# Fitting a nanobody to a lysozyme inhibitor domain

A tyrosine on a helix, approached by all three of a nanobody's binding loops, marks this site on the lysozyme inhibitor LprI N-terminal domain-containing protein from Kingella denitrificans. All structures and binding effects here are computed, not measured.

Target sequence: MKKYFISMMLLPALAMADGGELARCEQTFRDNMDIMAFPMYCTQNPTTPAQDAALQRHLEALNRCEAFAKRLPQTQYNQMMARLDAYVKPAALKVRALSDRPQEFQQYCTEQLGKAARLLQKY

Starting nanobody (VHH): QVQLVESGGGLVQAGGSLRLSCAASGRTELIVRMGWFRQAPGKEREFVAVVNLFNGGTDYAHSVKGRFTISRDNAKNTVYLQMNSLKPEDTAVYYCAVISINPLRGFIWYWGQGTQVTVSS

Backbone model:
Amino acid sequence: MKKYFISMMLLPALAMADGGELARCEQTFRDNMDIMAFPMYCTQNPTTPAQDAALQRHLEALNRCEAFAKRLPQTQYNQMMARLDAYVKPAALKVRALSDRPQEFQQYCTEQLGKAARLLQKY
Amino acid sequence: QVQLVESGGGLVQAGGSLRLSCAASGRTELIVRMGWFRQAPGKEREFVAVVNLFNGGTDYAHSVKGRFTISRDNAKNTVYLQMNSLKPEDTAVYYCAVISINPLRGFIWYWGQGTQVTVSS
Repeated sequence: MKKYFISMMLLPALAMADGGELARCEQTFRDNMDIMAFPMYCTQNPTTPAQDAALQRHLEALNRCEAFAKRLPQTQYNQMMARLDAYVKPAALKVRALSDRPQEFQQYCTEQLGKAARLLQKY
Repeated sequence: QVQLVESGGGLVQAGGSLRLSCAASGRTELIVRMGWFRQAPGKEREFVAVVNLFNGGTDYAHSVKGRFTISRDNAKNTVYLQMNSLKPEDTAVYYCAVISINPLRGFIWYWGQGTQVTVSS
């Protein structure tokens, strides 16, 4: 007497997103702030030609995560966006406060471009 | 969410001057660069000038270098375009544009509604 696994499970996928993919994609979006967005305070060209392959892999991950985010239930999407805003807003305000402080702004830019390069190595 | 309001357009004779203004409101802490694009009838929108709000670096389209000057007032979240030695080919709708940080894409563009500049011969 063998029970086959033909459980008539309710359709679970449409109500809930994969929590592991949500965490990975949220981290990818946070990395993108440090790789692509924040360096633009400092330079129009935040990456070098030597980084082109890693940048391309990062952009591919970002595209997959953007597609995943579009499939999120609205509540989960809004919560993720609120967490991302809590990361972005204090950082943006800090940089704006440095605009009148050239040495501190240059120190920020040195550190931020270095952070971007290290994060790109993950890809 | 950034809102942009342009002003200062109008009719001017060739060789004349105009000064455009663009004020930003909303999530202005996210703005990195502000600038101007223009669109003449039947043509695609083209770059005119941009300024980095933090280091003051500027860039210009070749066709306007030496005639146009972009400047900023960070306290007012406002950018200006001083247009001198205007030519009939400068006739266009001028759009304020900003590059703003976006949590998903890294950055996005916001656009104003545009202001008409007409240079008569």

That tyrosine is target Y41. Numbering runs sequentially along each chain, without an antibody scheme. Each variant edits the best binder so far, called the parent sequence.

## The CDR3 tip and CDR1

Should L104I in CDR3 be avoided? Not necessarily; it is predicted to be neutral, and the parent sequence stays. Leucine rests against target F29, Y77 and M81. Isoleucine keeps F29 and M81 but trades Y77 for E66, while binder T28 loses its backbone hydrogen bond to target R96. An equally large aliphatic side chain seems to serve this hydrophobic patch about as well.

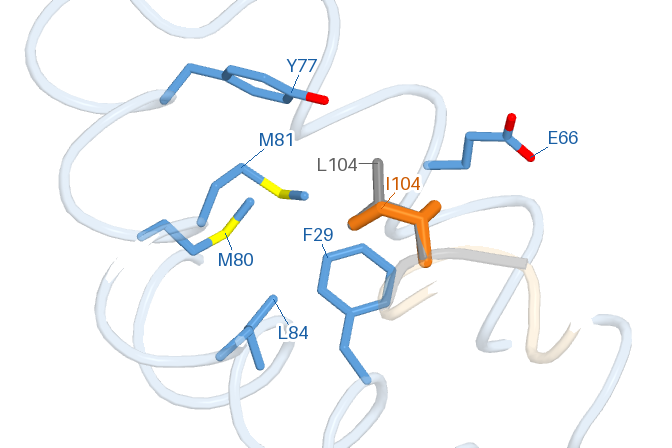
L104I near target F29, E66, Y77 and M81, with the old side chain gray, the new one orange and target residues blue. Dashes in these pictures mark polar contacts in a single prediction; the text counts only contacts that most of the models share.

In the model, do R27K and V32G in CDR1 tighten or loosen the complex? They loosen it greatly and are dropped. Lysine preserves arginine's salt bridge to target D85, but glycine gives up valine's packing against target M40 and Y41. Elsewhere, binder E29 leaves target L93 for a salt bridge with K89, binder N55 meets target F105, and binder N77 loses its hydrogen bond to target R96. Removing hydrophobic packing plausibly costs something, though either edit could contribute.

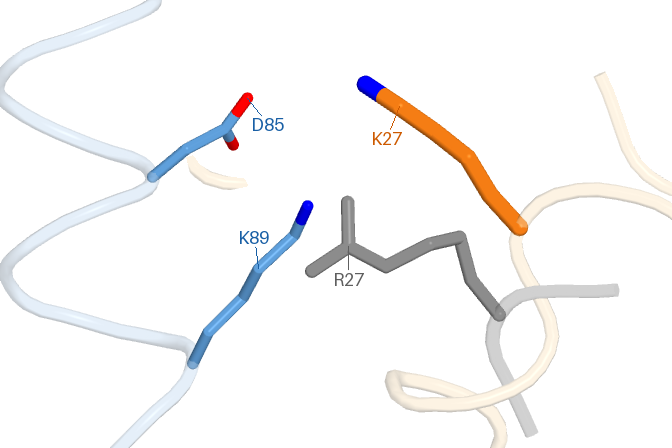
R27K beside target D85 and K89.

What verdict describes the predicted binding consequence of V32W in CDR1 with F107A in CDR3? Decline, so neither is kept. Tryptophan still lies against target M40 and Y41, but alanine only grazes target A37 and M40, where phenylalanine leaned on M40. Binder E29 and N77 change as in the previous variant, and binder L30 and I101 gain contacts with target V88 and M33, respectively. Tryptophan may be too bulky, but its effect is not isolated.

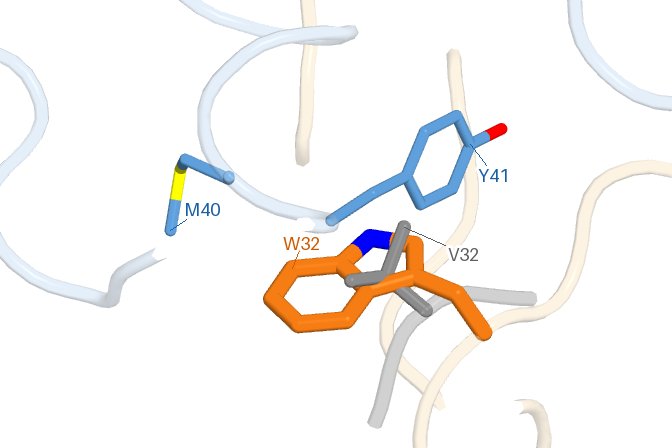
V32W beside target M40 and Y41.

Do L104Y and G106L in CDR3 hurt binding? Yes, severely in the prediction, and both are discarded. Binder L104 sits against target F29, Y77 and M81, while binder G106 skims target N32, M33 and A37. The variant cannot be placed reliably, so its contacts are unknown. Crowding, or the loss of glycine's backbone freedom, are possible causes.

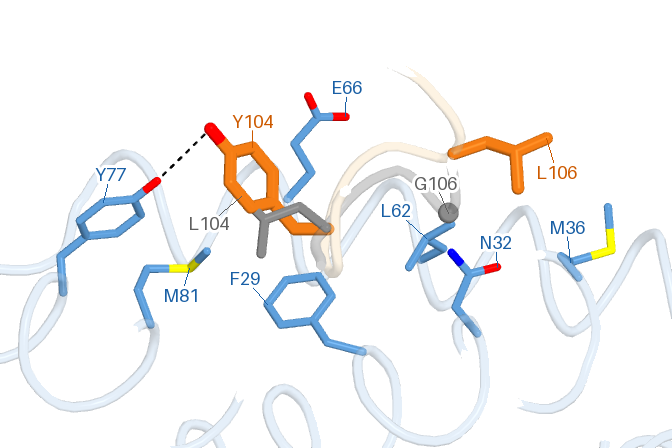
L104Y and G106L with target F29, N32, M36, Y77 and M81.

Would L30F in CDR1 with R105K in CDR3 make binding weaker or stronger? Probably neither; predicted binding is roughly equal, and the parent sequence stands. Leucine only brushes target V88 and A92, whereas phenylalanine settles against both and K89. Lysine retains the salt bridge to target E66 without arginine's packing, and binder E29 pairs with target K89. Gains and losses may cancel, or each may matter little.

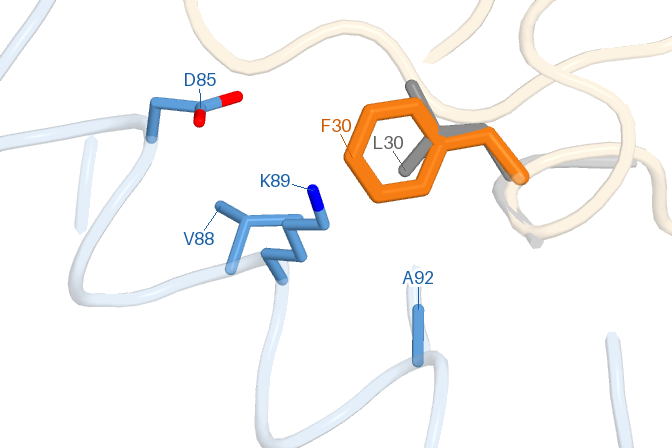
L30F near target V88, K89 and A92.

## Around target M40 and Y41

Is it fair to say that I101F in CDR3 outperforms the parent sequence? No; it is predicted to bind far more weakly and is rejected. Isoleucine nestles among target A37, F38 and Y41, while phenylalanine leaves the model without a dependable bound arrangement. The space probably cannot take a rigid ring.

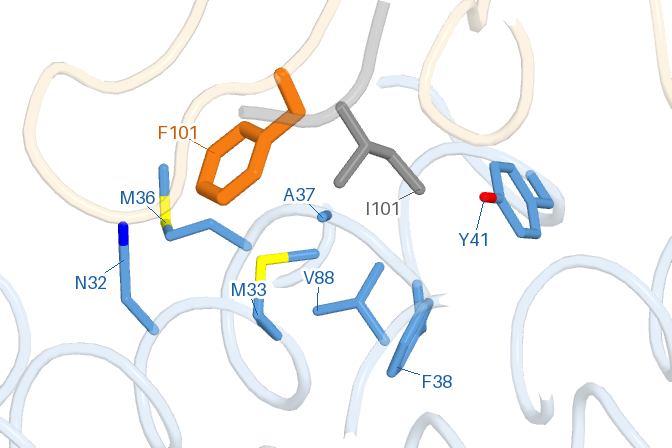
I101F near target M33, A37, F38 and Y41.

Should F54Y in CDR2 with P103A in CDR3 be avoided? Not necessarily; the pair is computed to be neutral, though it is not adopted. Tyrosine keeps phenylalanine's contacts with target Y41, V95, R96 and F105 and adds S99. Alanine holds target L84 but loses proline's contact with M81, and binder N77 no longer hydrogen-bonds to target R96. A neutral pair can conceal opposing effects.

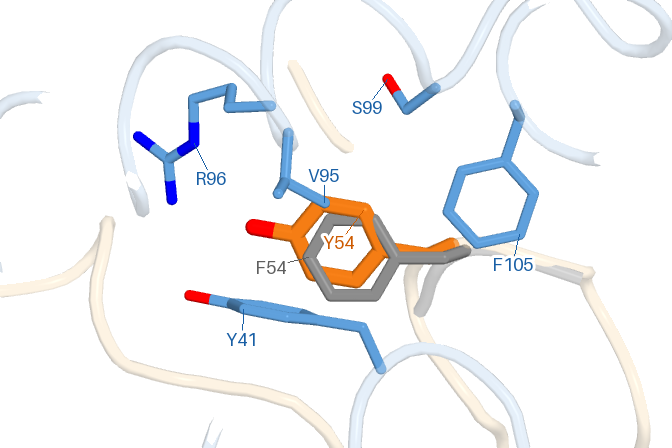
F54Y among target Y41, V95, R96, S99 and F105.

Does F107S in CDR3 tighten or loosen the modelled complex? It tightens it, and S107 enters the parent sequence. Serine touches target M40 as phenylalanine does, and binder R105 loses its salt bridge to target E66. These contacts do not explain the gain.

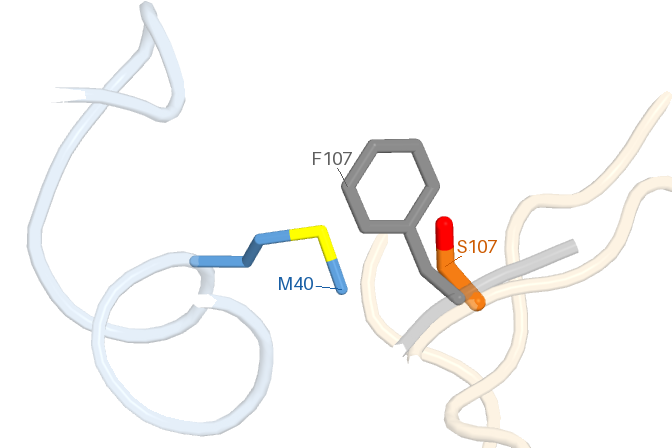
F107S beside target M40.

What change in predicted binding follows S107L? None, so serine stays. Leucine reaches target A37 as well as M40, and binder N52 gains a hydrogen bond to the backbone of target Y41. Since a small polar residue and a larger aliphatic one fare alike, the earlier gain may come from removing phenylalanine's ring.

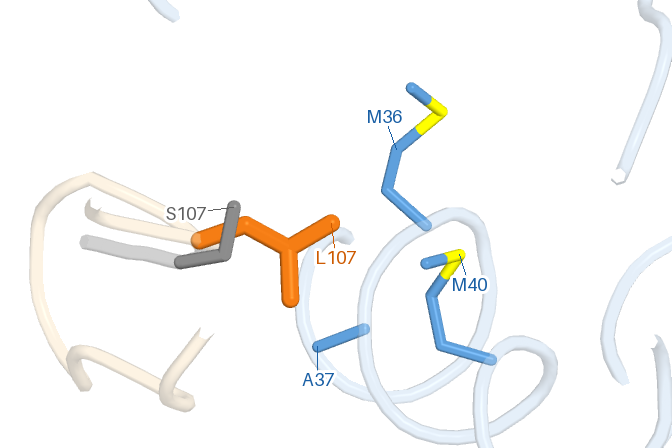
S107L near target M36, A37 and M40.

Do I99W and P103Y in CDR3 hurt binding? No, predicted binding is essentially unchanged, and neither is carried forward. Tryptophan turns a glancing contact with target M40 into packing, while binder S107 loses its hold there. Tyrosine keeps proline's current partners, target L84 and V88, adds M81 and D85, and hydrogen-bonds to D85. Added contacts alone evidently do not ensure a gain.

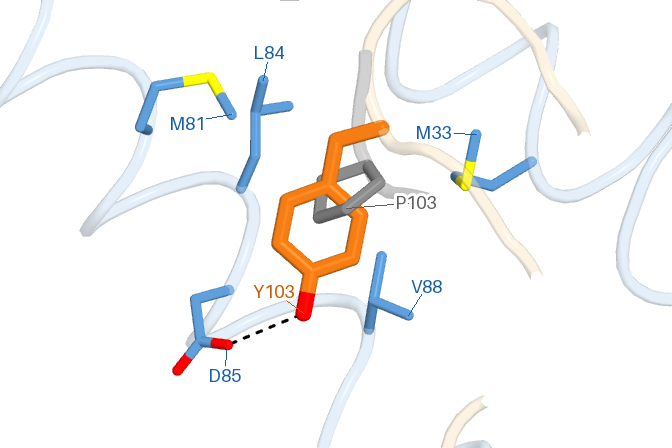
P103Y near target M81, L84, D85 and V88.

## Along the target surface from D85 to F105

Would E29Y in CDR1 bind more weakly or more strongly than the parent sequence? Much more weakly, the model predicts, so glutamate stays. Glutamate lies against target L93. Tyrosine keeps that contact, adds target K89 and hydrogen-bonds to target D85, while binder I101 reaches target M33. The contacts do not account for the drop, though losing a negative charge near target K89 and R96 might.

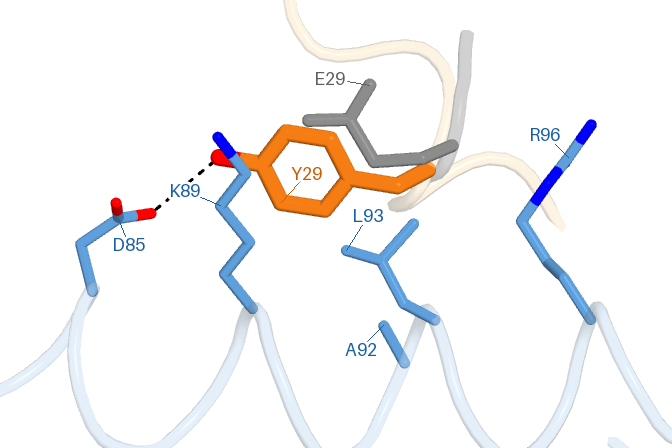
E29Y near target D85, K89, L93 and R96.

Is it accurate to say that F54L in CDR2 outperforms the parent sequence? No; it underperforms in predicted binding and is set aside. Leucine meets the same target residues, Y41, V95, R96 and F105, and binder I31 gains a backbone hydrogen bond to target R96. A flat ring probably fits these partly aromatic surroundings better than a branched chain.

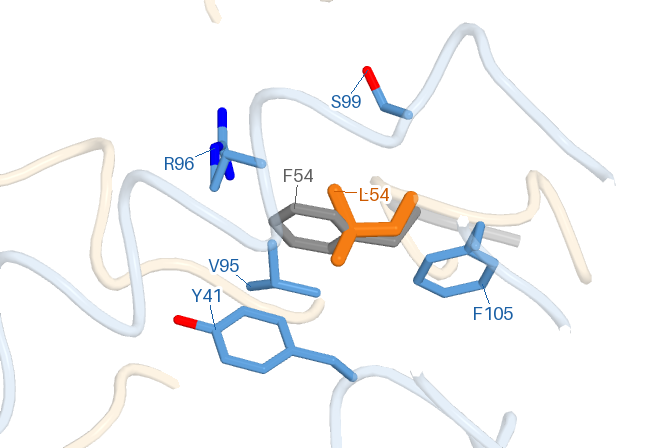
F54L among target Y41, V95, R96 and F105.

Should R27K on its own be avoided? Yes, predicted binding drops, and arginine remains in CDR1. Both side chains form a salt bridge with target D85, so the difference may lie in geometry: arginine's broad guanidinium group can engage a carboxylate more fully. This edit may also explain part of the earlier loss alongside V32G.

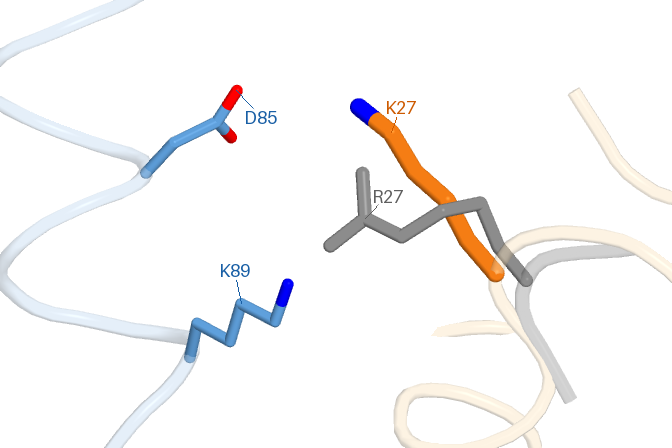
R27K beside target D85 and K89.

## The hydrophobic contacts of CDR3 and CDR2

In the model, does I101Y in CDR3 tighten or loosen the complex? It loosens it sharply and is rejected. Isoleucine's fit against target A37, F38 and Y41 gives way to an arrangement too uncertain to interpret. Phenylalanine behaves likewise, which suggests that the ring is the obstacle, with or without a hydroxyl.

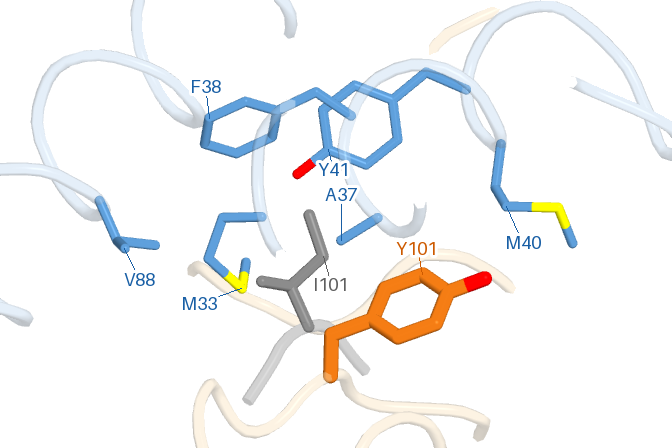
I101Y near target A37, F38, M40 and Y41.

Which word sums up predicted binding after I31S in CDR1 and L104V in CDR3? Decline, and a steep one, so both are dropped. Binder I31 has no lasting target contact, and serine only brushes target R96. Valine keeps target F29 and M81 but loses Y77. L104I also loses Y77 without penalty, so valine's shorter reach, or a role for I31 in shaping its loop, is a likelier cause.

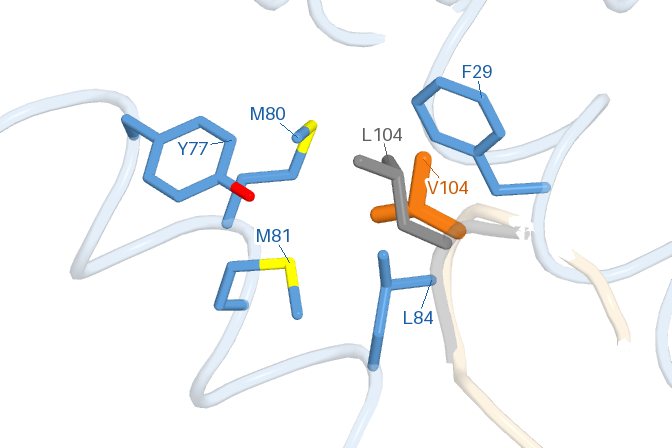
L104V near target F29, Y77 and M81.

Do N52H in CDR2 and P103L in CDR3 hurt binding? No, they are predicted to help, and both join the parent sequence. Histidine preserves asparagine's hydrogen bond to the backbone of target M40 and adds packing against Y41. Where proline touches target L84 and V88, leucine meets M81, D85 and V88.

Binder E29 also gains a backbone hydrogen bond to target Y41 and contact with A92, and binder F54 reaches target S99, while binder R33 loses its bond to the target M40 backbone. A closer fit around target Y41 may contribute, but neither edit can be credited alone.

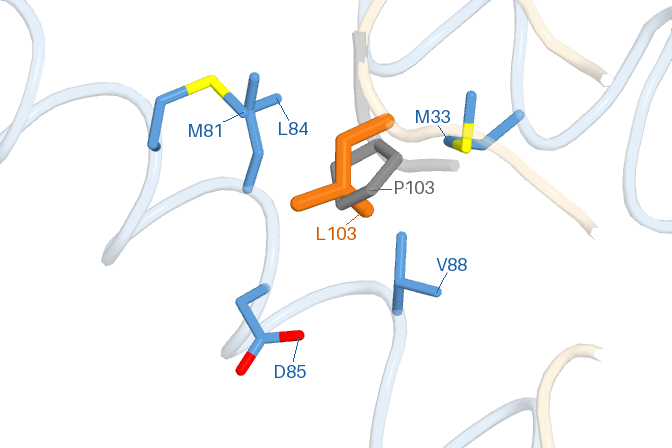
P103L near target M81, L84, D85 and V88.

Would F54Y alone now make binding weaker or stronger? Stronger, by prediction, and it is kept. Both rings contact target Y41, V95, R96, S99 and F105, and binder T28 loses its backbone hydrogen bond to target R96, so the contacts leave the gain unexplained. The hydroxyl may suit the polar edge near target S99. Earlier, P103A may have masked a benefit, or the edits adopted since may have changed the fit.

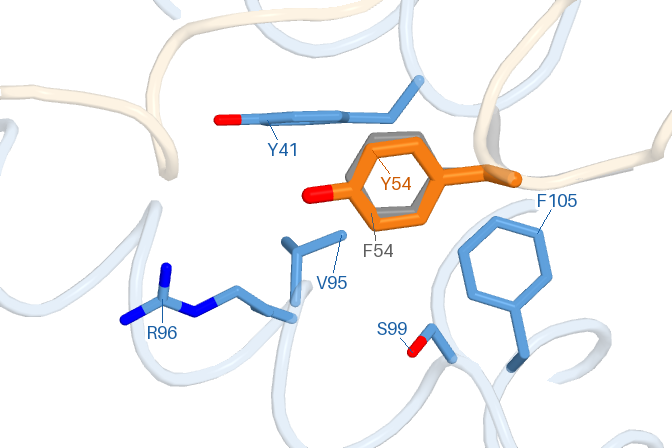
F54Y among target Y41, V95, R96, S99 and F105.

## The whole interface

The best design carries N52H, F54Y, P103L and F107S. It is predicted to bind far better than the starting nanobody, and its interface is modelled with confidence.

Final sequence: QVQLVESGGGLVQAGGSLRLSCAASGRTELIVRMGWFRQAPGKEREFVAVVHLYNGGTDYAHSVKGRFTISRDNAKNTVYLQMNSLKPEDTAVYYCAVISINLLRGSIWYWGQGTQVTVSS

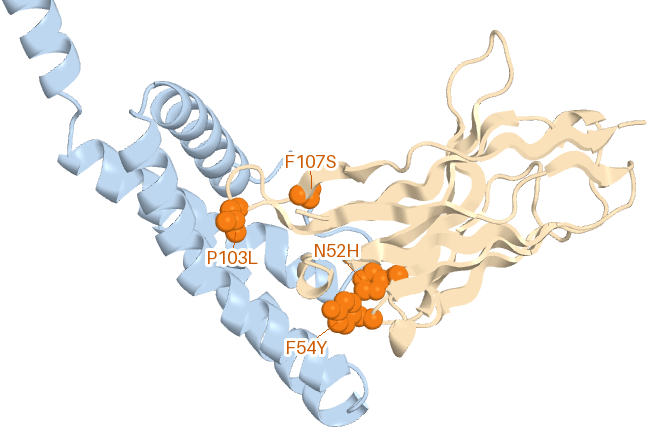
The final complex, with the target pale blue, the binder pale orange and side chains that differ from the start as orange spheres.

The predictions favor a binder that surrounds target M40 and Y41, using V32, an aromatic residue at 54 (preferably tyrosine) and a compact isoleucine at 101. Binder H52 and L103 are favored as a pair, and position 104 suits an aliphatic residue of leucine's size against target F29 and M81. Among the charged binder residues, arginine is preferred at 27, facing target D85, and glutamate at 29, while the untested R33 hydrogen-bonds to the backbone of target T43 and Q44. At binder position 107, serine or leucine is preferred to phenylalanine.

On the binder, the predictions argue against aromatic rings at 101, tyrosine at 29, lysine at 27 and leucine at 54. Glycine or tryptophan at 32, serine at 31, valine or tyrosine at 104, leucine at 106 and alanine at 107 also warrant caution, although that evidence comes only from paired edits.